Target, a DUF1828 domain-containing protein from Weissella: MIDITQLENAWRSENGPKPRFEKMTADIVKIETSYLDVEGLPITLYVYEESSLFGSQLRISDGGYVTEDLALAEGRGELTRSELNDVKTQLKGTDVRLDKRDASLYMKTKFEDYDVDVVRLCETIQRLQQ

Starting nanobody, numbered sequentially along its chain: DVQLVESGGGLVQAGGSLRLSCAASGFSSFTLFEYWGRQAPGKGREWVSGIRYSSGRTAYASSVKGRFTISRDNAKNTLYLQMNNLKPEDTALYYCARKIMGPPFTEYWGQGTQVTVSS

Folding the sequences together gives this model.
Amino acid sequence: MIDITQLENAWRSENGPKPRFEKMTADIVKIETSYLDVEGLPITLYVYEESSLFGSQLRISDGGYVTEDLALAEGRGELTRSELNDVKTQLKGTDVRLDKRDASLYMKTKFEDYDVDVVRLCETIQRLQQ
Amino acid sequence: DVQLVESGGGLVQAGGSLRLSCAASGFSSFTLFEYWGRQAPGKGREWVSGIRYSSGRTAYASSVKGRFTISRDNAKNTLYLQMNNLKPEDTALYYCARKIMGPPFTEYWGQGTQVTVSS
């Protein structure tokens, strides 16, 4: 279970303005960042805890909106396998991953690094939308 | 128990209209997307139209744009598809679906409602 107060207190100012946090479920926190997408809307990410035998591990996810927007530009609801491979190629050299189950972009992070990884995911999203 | 139940299908002549409904119940997890897909005989599933839950932004496959309108009634937890100027190639089993953010990430489909467009 993720504590919003702990997330808010751990956000370091060198990573930009503190995001707006909202608990969506017992297990999922929405993070509305100050980064803007290609349409001028705040990039919104979702943070939730993954099961781990060795300590706290968080996942930061875009919820699949980036790949959906890319597919909509092609007049479809989903990307083809070839297009998903193109996205994976653009992610090489980053810590951002593509989850094949829901086509979401995500990062695995530790609590102490989550704010840096939020910024990295936002920057990657902006690059993919160019 | 999560459930998606489509209704409103039927037989209609080319040029006609139908309105599909998808009643949702039992969902307690965060919904990311709702959409309509269809499956014509002997073909794979085709995405038709979607609506992003948080923003209400809609999108359409190029084959239906200008003829179909997706909408949602939040009070009834019901998704709609207004289909106008129907063509024989629109004949298919129409499904609604929901994508739920994890854990676990899950996509749920209804059983579908048949739309048959005669020429």

All structures and binding outcomes described here are computed rather than measured.

The first design puts F30S and F33W into CDR1 of the starting nanobody, which serves as the reference until a design surpasses it. The modelled interface deteriorates. In the reference, F30 rests on target M24 and Y46, and F33 on target G64 and E68. Serine offers less nonpolar surface and tryptophan needs more room, but the variant cannot be placed reliably, so neither explanation can be checked.

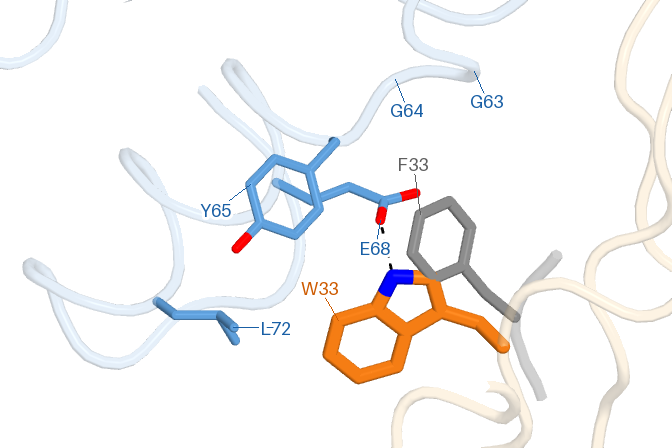
F33W near target G64, Y65 and E68, with the old side chain in gray, the new one in orange and target residues in blue. The close-ups each come from a single predicted structure, whose polar contacts are dashed; the text goes by what most predictions agree on, which may be fewer bonds.

With R57K in CDR2, the modelled interface is essentially unchanged. Lysine preserves arginine's salt bridge to target E39, adds another to D69 and lies against L41. Either positive side chain seems to suit this acidic patch, and the reference keeps its arginine.

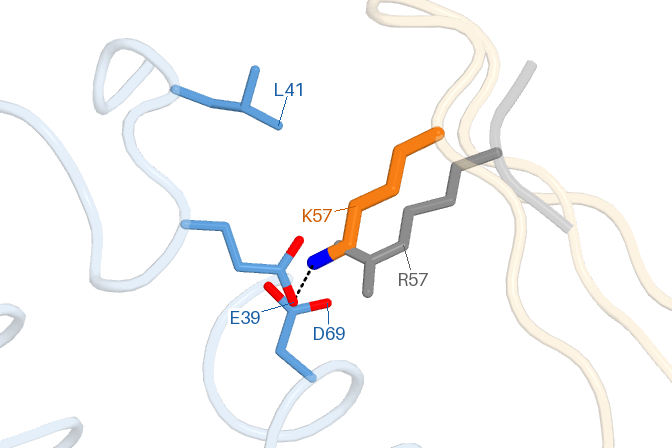
R57K beside target E39, L41 and D69.

P103T, in CDR3, leaves the modelled interface about level. Proline only grazes target Y48, and threonine is similarly peripheral to target Y48, R59 and R101. Binder R52 gains a hydrogen bond to the backbone of target G63 without evident benefit, and the mutation is not kept.

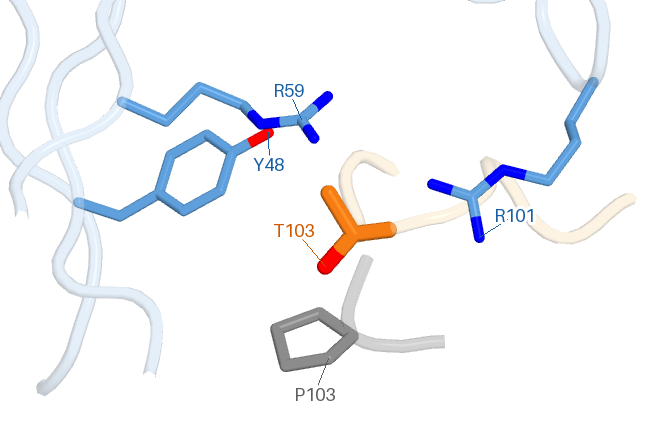
P103T near target Y48, R59 and R101, with the old binder laid onto the new pose.

The next design combines F33Y in CDR1, A59D in CDR2 and M101I in CDR3, and the modelled interface holds steady. Isoleucine retains methionine's packing on target I28 and Y46 and adds M24. Aspartate meets target L72 as alanine did, while tyrosine hardly reaches target E68. The binder shifts, trading old contacts for new ones, so gains and losses may cancel. The reference stays.

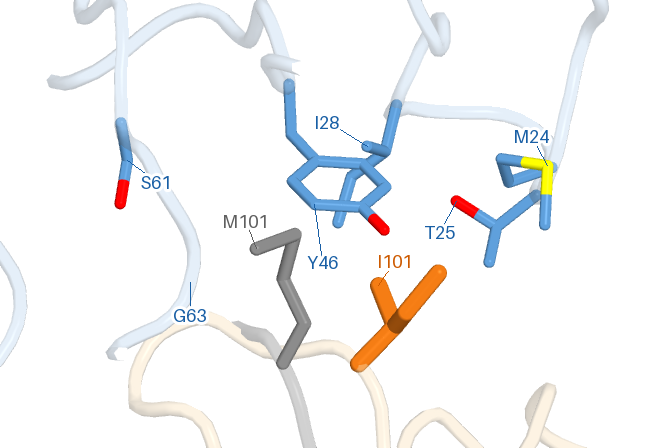
M101I among target M24, I28 and Y46.

R57E reverses a charge in CDR2, with no appreciable change in the modelled interface. The salt bridge to target E39 disappears, and glutamate merely brushes target L41. As the binder shifts, its M101 reaches target M24 and the backbone of its F105 bonds to target D102, which may compensate. The bridge appears dispensable in this setting, though R57 remains in the reference.

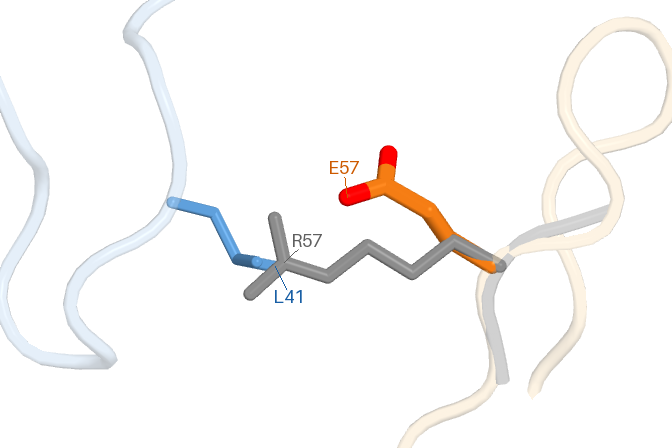
R57E beside target L41, with the old binder overlaid on the new pose.

When F30L and Y35D enter CDR1 together, the modelled interface improves. The contacts do not explain why. Phenylalanine packed against target M24 and Y46, whereas leucine only skims M24 and T25. Y35 had no lasting contact, and its replacement puts a negative charge near target E68, normally a penalty. Neither mutation can be credited alone, and both pass into the new reference.

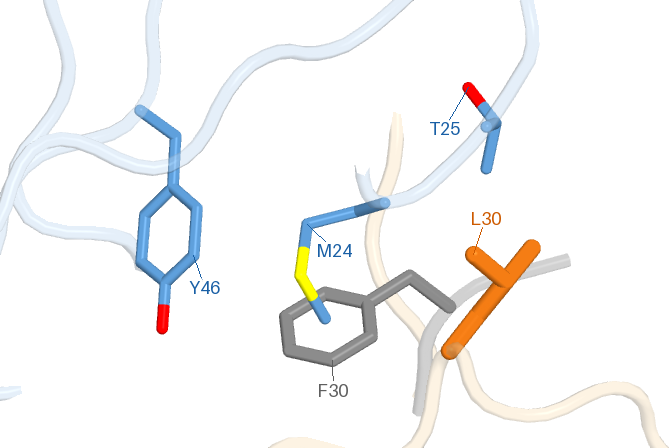
F30L near target M24, T25 and Y46.

P104G follows in CDR3, and the modelled interface improves greatly. Proline scarcely met target R101, but glycine forms a backbone hydrogen bond to it, and binder T106 bonds to that arginine's backbone. Removing the proline ring frees an amide and loosens the loop, which plausibly allows this fit. Binder P103 and F105 lose packing on target Y48 and D102, respectively. This design becomes the reference.

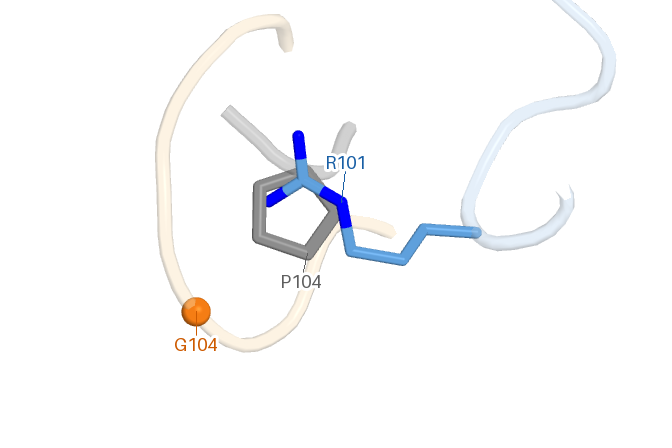
P104G beside target R101, with the old binder superimposed on the new pose.

With F33Y alone, the modelled interface deteriorates sharply. Phenylalanine sat against target G64, Y65 and E68; tyrosine leaves G64 and bonds to the backbone of Y65. Around it, binder L32 loses its backbone hydrogen bond to target Y65, and binder R52 its salt bridge to target E68. Among these particular neighbours, accommodating the hydroxyl seems to cost more than it returns. The mutation is set aside.

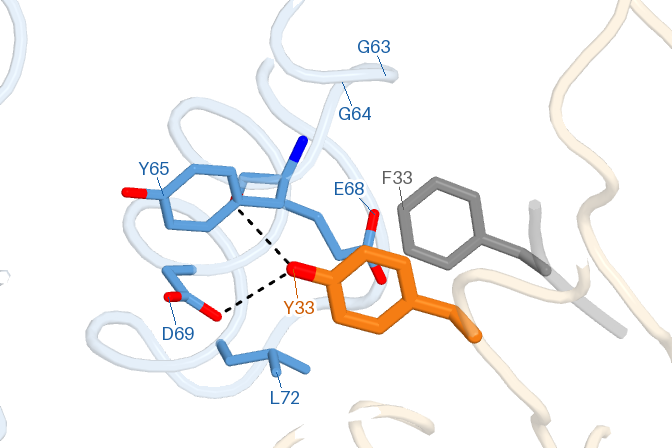
F33Y among target G64, Y65 and E68.

Pairing L30R in CDR1 with G102K in CDR3 makes the modelled interface deteriorate severely, and no dependable pose emerges. In the reference, which stands, L30 now nestles among target M24, I28 and Y46, and the G102 backbone bonds to target R101. A charge in that nonpolar patch could be costly, as could a lysine near the target's arginine, but the effects cannot be separated.

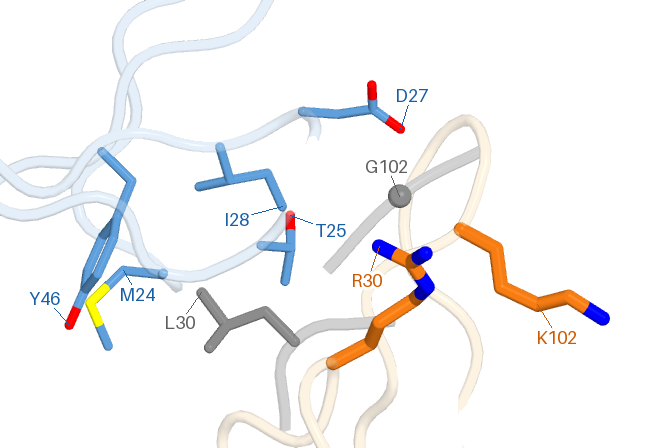
The L30R and G102K variant laid onto the earlier design's pose, with target M24, I28 and Y46.

Another design brings L30F in CDR1 together with M101T and T106S in CDR3. The modelled interface deteriorates, so none is kept. In a shifted pose, phenylalanine retains only target M24 of leucine's partners. Threonine, shorter than methionine, keeps target Y46 and meets G63 but gives up I28 and Y48. Serine loses the hold that T106 had on target R101. Thinner packing across both loops is a likely cause.

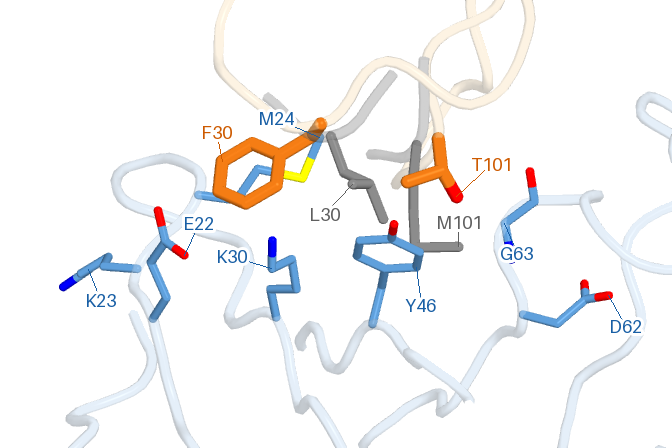
M101T and L30F near target M24, Y46 and G63, with the old binder laid onto the new pose.

With L32I and F33Y in CDR1 plus R52L in CDR2, the modelled interface improves. Isoleucine keeps target G63 and Y65 and adds Y46, though the backbone bond to Y65 goes. L52 exchanges arginine's salt bridges to target E68 and D69 for packing across Y65, E68, D69 and L72. The pose shifts, with binder Y33 against target E68 and binder S55 bonding to target Y65. Since F33Y alone was harmful, its effect appears to depend on its neighbours. All three mutations join the reference.

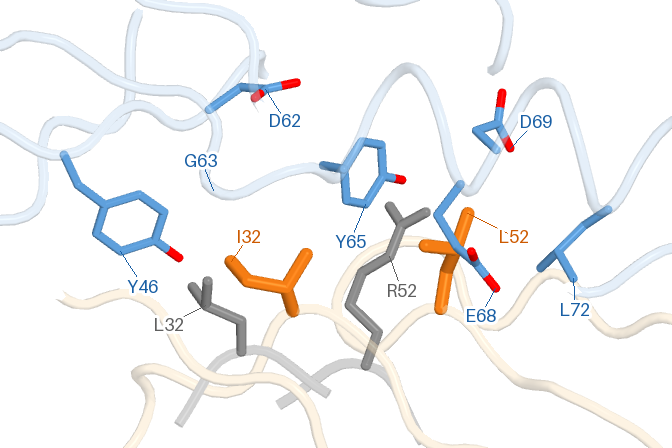
R52L and L32I against target Y46, G63, Y65, E68, D69 and L72.

R57G in CDR2 and G104R in CDR3 cause the modelled interface to deteriorate steeply, and are dropped. The variant has no trustworthy pose, so only the old contacts offer clues. Glycine cannot replace the salt bridges from R57 to target E39 and D69, while arginine at 104 adds bulk and charge near target R101 and D102. Given that R57E was tolerated earlier, the lost bridges need not be the main cause.

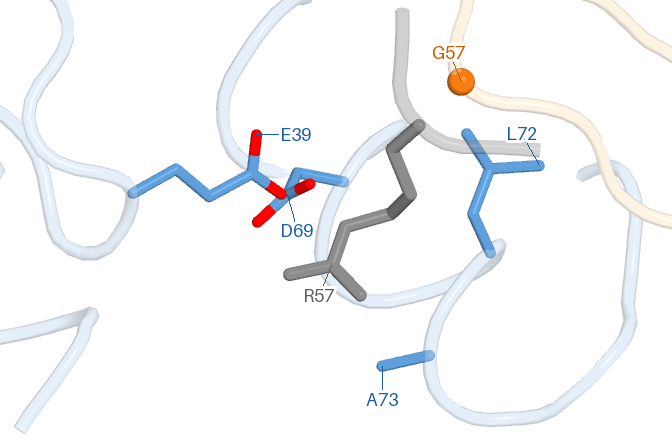
R57G near target E39, D69 and A73.

The modelled interface responds to K99N, in CDR3, by deteriorating. Lysine formed a salt bridge with target D102 and a hydrogen bond to the backbone of target G63, whereas asparagine finds no stable partner. Binder S55 also loses its bond to target Y65. This single mutation suggests that reach, positive charge or both matter here, and K99 stays.

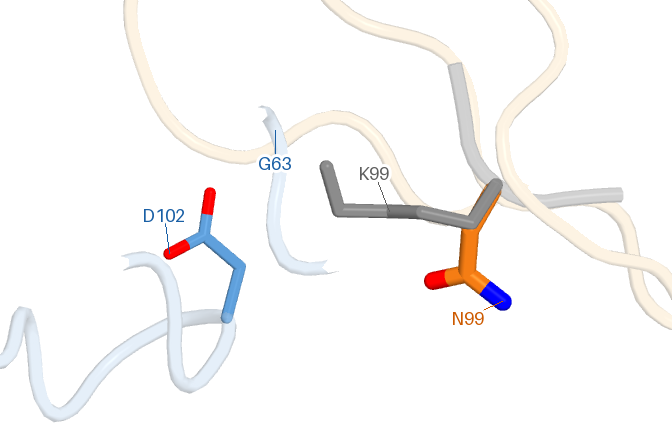
K99N beside target G63 and D102.

I32G removes a CDR1 side chain, and the modelled interface deteriorates markedly. Isoleucine covered target Y46, G63 and Y65, none of which glycine holds. Binder L30 also parts from target M24, and framework W47 from target L72. A branched nonpolar side chain here probably both fills space and steadies the loop, and the reference retains it.

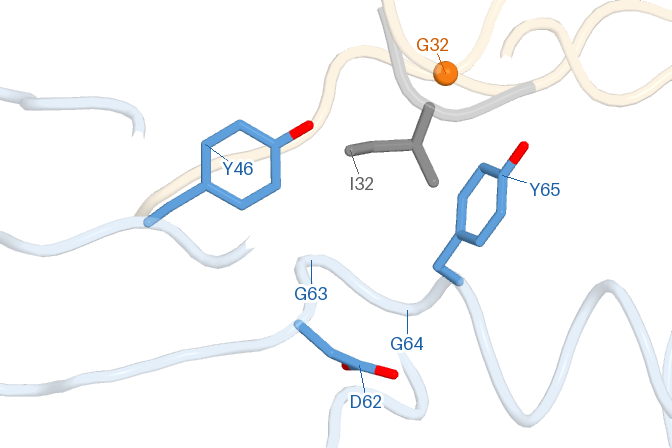
I32G near target Y46, G63 and Y65.

Under S29L and L30V in CDR1 with R57H in CDR2, the modelled interface deteriorates. Position 29 goes from glancing contacts to none that persist, and valine keeps leucine's partners, target M24 and Y46. Histidine, usually uncharged, turns the salt bridges to target E39 and D69 into hydrogen bonds. That may matter in this pose, as may the lost bond from binder K99 to target G63, but no mutation is isolated. The reference is unchanged.

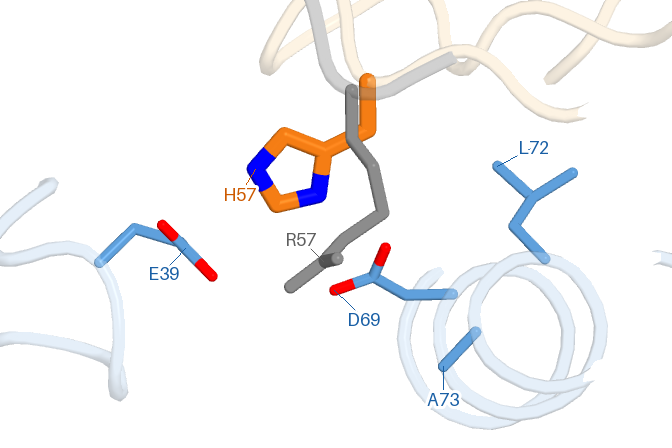
R57H beside target E39 and D69.

G50F and S55W in CDR2 and F105W in CDR3 enlarge three residues, and the modelled interface deteriorates heavily. F50 presses on target E68, D69 and L72. W55 swaps serine's bond to target Y65 for packing on E32 and P42, and W105 adds target G63 and a hydrogen bond to D102. However, the binder moves, its I32 leaving target Y65 and its W47 leaving target L72 and G75. The added bulk may displace better contacts than it creates, and the design is discarded.

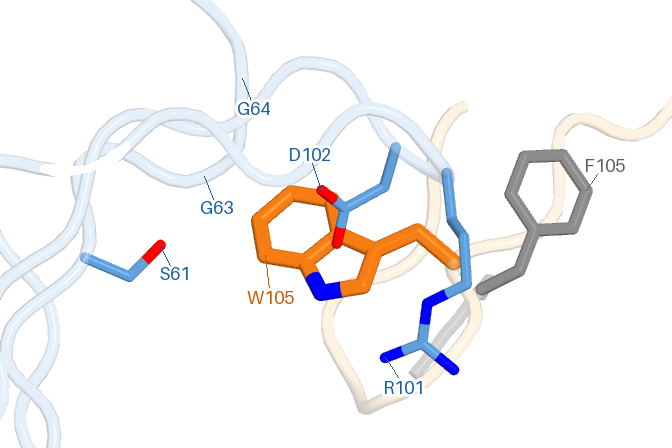
F105W among target G63, R101 and D102.

With F105V in CDR3, the modelled interface improves. Valine still touches target D102, as phenylalanine did, but also meets G63 and bonds to D102 through its own backbone. Binder Y33 gains a hydrogen bond to target E68, binder K99 now forms a salt bridge with that glutamate, and binder D35 no longer sits close to its like charge. The smaller side chain may let the loops settle more favorably. This design becomes the reference.

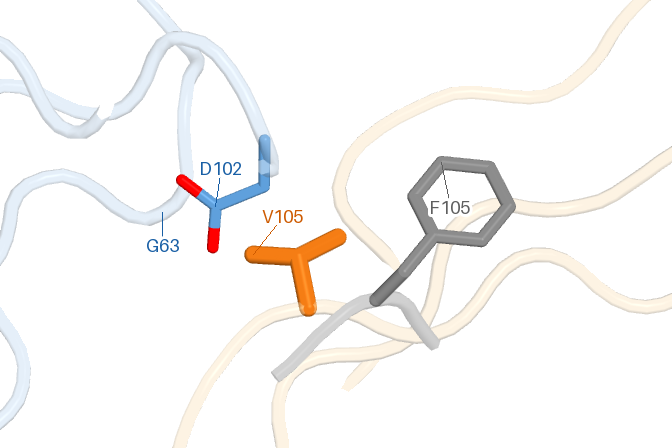
F105V beside target G63 and D102, with the old binder overlaid on the new pose.

L30F and Y33R, both in CDR1, make the modelled interface deteriorate greatly. Phenylalanine adds target Y46 to M24, and arginine forms a salt bridge with target E68 and bonds to the backbone of G77, so the local contacts do not account for the result. The cost may lie nearby, where binder I32 loses target Y46 and Y65, and binder L52 loses target E68. Neither mutation is kept.

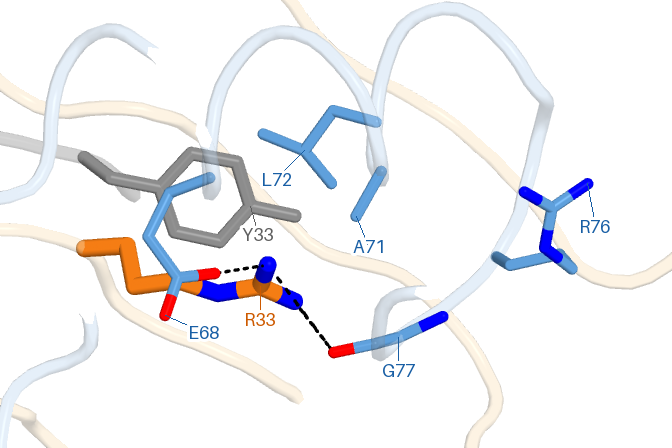
Y33R among target E68, L72 and G77.

The best design overall carries F30L, L32I, F33Y, Y35D, R52L, P104G and F105V. Its interface is modelled with confidence and is greatly improved over the start.

Its sequence: DVQLVESGGGLVQAGGSLRLSCAASGFSSLTIYEDWGRQAPGKGREWVSGILYSSGRTAYASSVKGRFTISRDNAKNTLYLQMNNLKPEDTALYYCARKIMGPGVTEYWGQGTQVTVSS

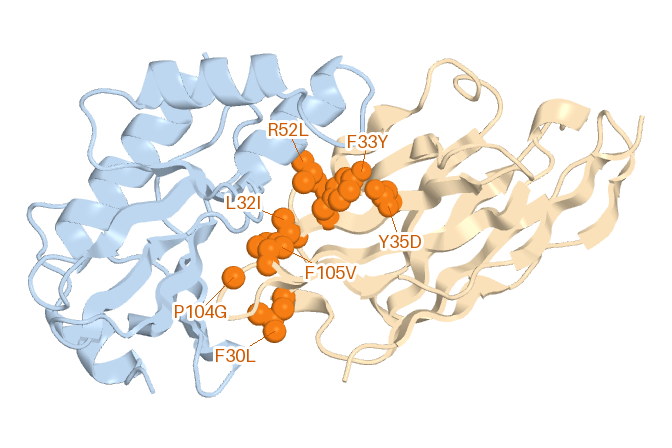
The whole final complex, with the target in pale blue, the binder in pale orange and side chains that differ from the start as orange spheres.

Against this target, the predictions favor moderately sized nonpolar side chains at the core. Binder I32 covers target Y46, G63 and Y65, while binder L52 lies along the helical residues Y65, E68, D69 and L72, with binder W47 and A59 also meeting target L72. Binder L30, M101 and P103 share the target's strand patch of M24, I28, Y46 and Y48. In CDR3, single mutations support glycine over proline at 104 and valine over phenylalanine at 105, whose backbones end up bonding to target Y48 and D102, respectively.

Facing the target's acidic residues, the predictions favor a long, positive side chain at binder 99. Binder R57 pairs with target E39 and D69, although the evidence for needing that charge is mixed. Binder Y33 bonds to target E68, but features in an improvement only alongside I32 and L52, and binder S55 supplies a small polar partner for target Y65.

The predictions disfavor stripping the side chain from binder 32 or replacing K99 with asparagine. They also disfavor, though only in combined mutations, serine or arginine at 30, long charged residues in place of the CDR3 glycines, and several added aromatics at once. A new contact is best judged together with what its neighbours lose.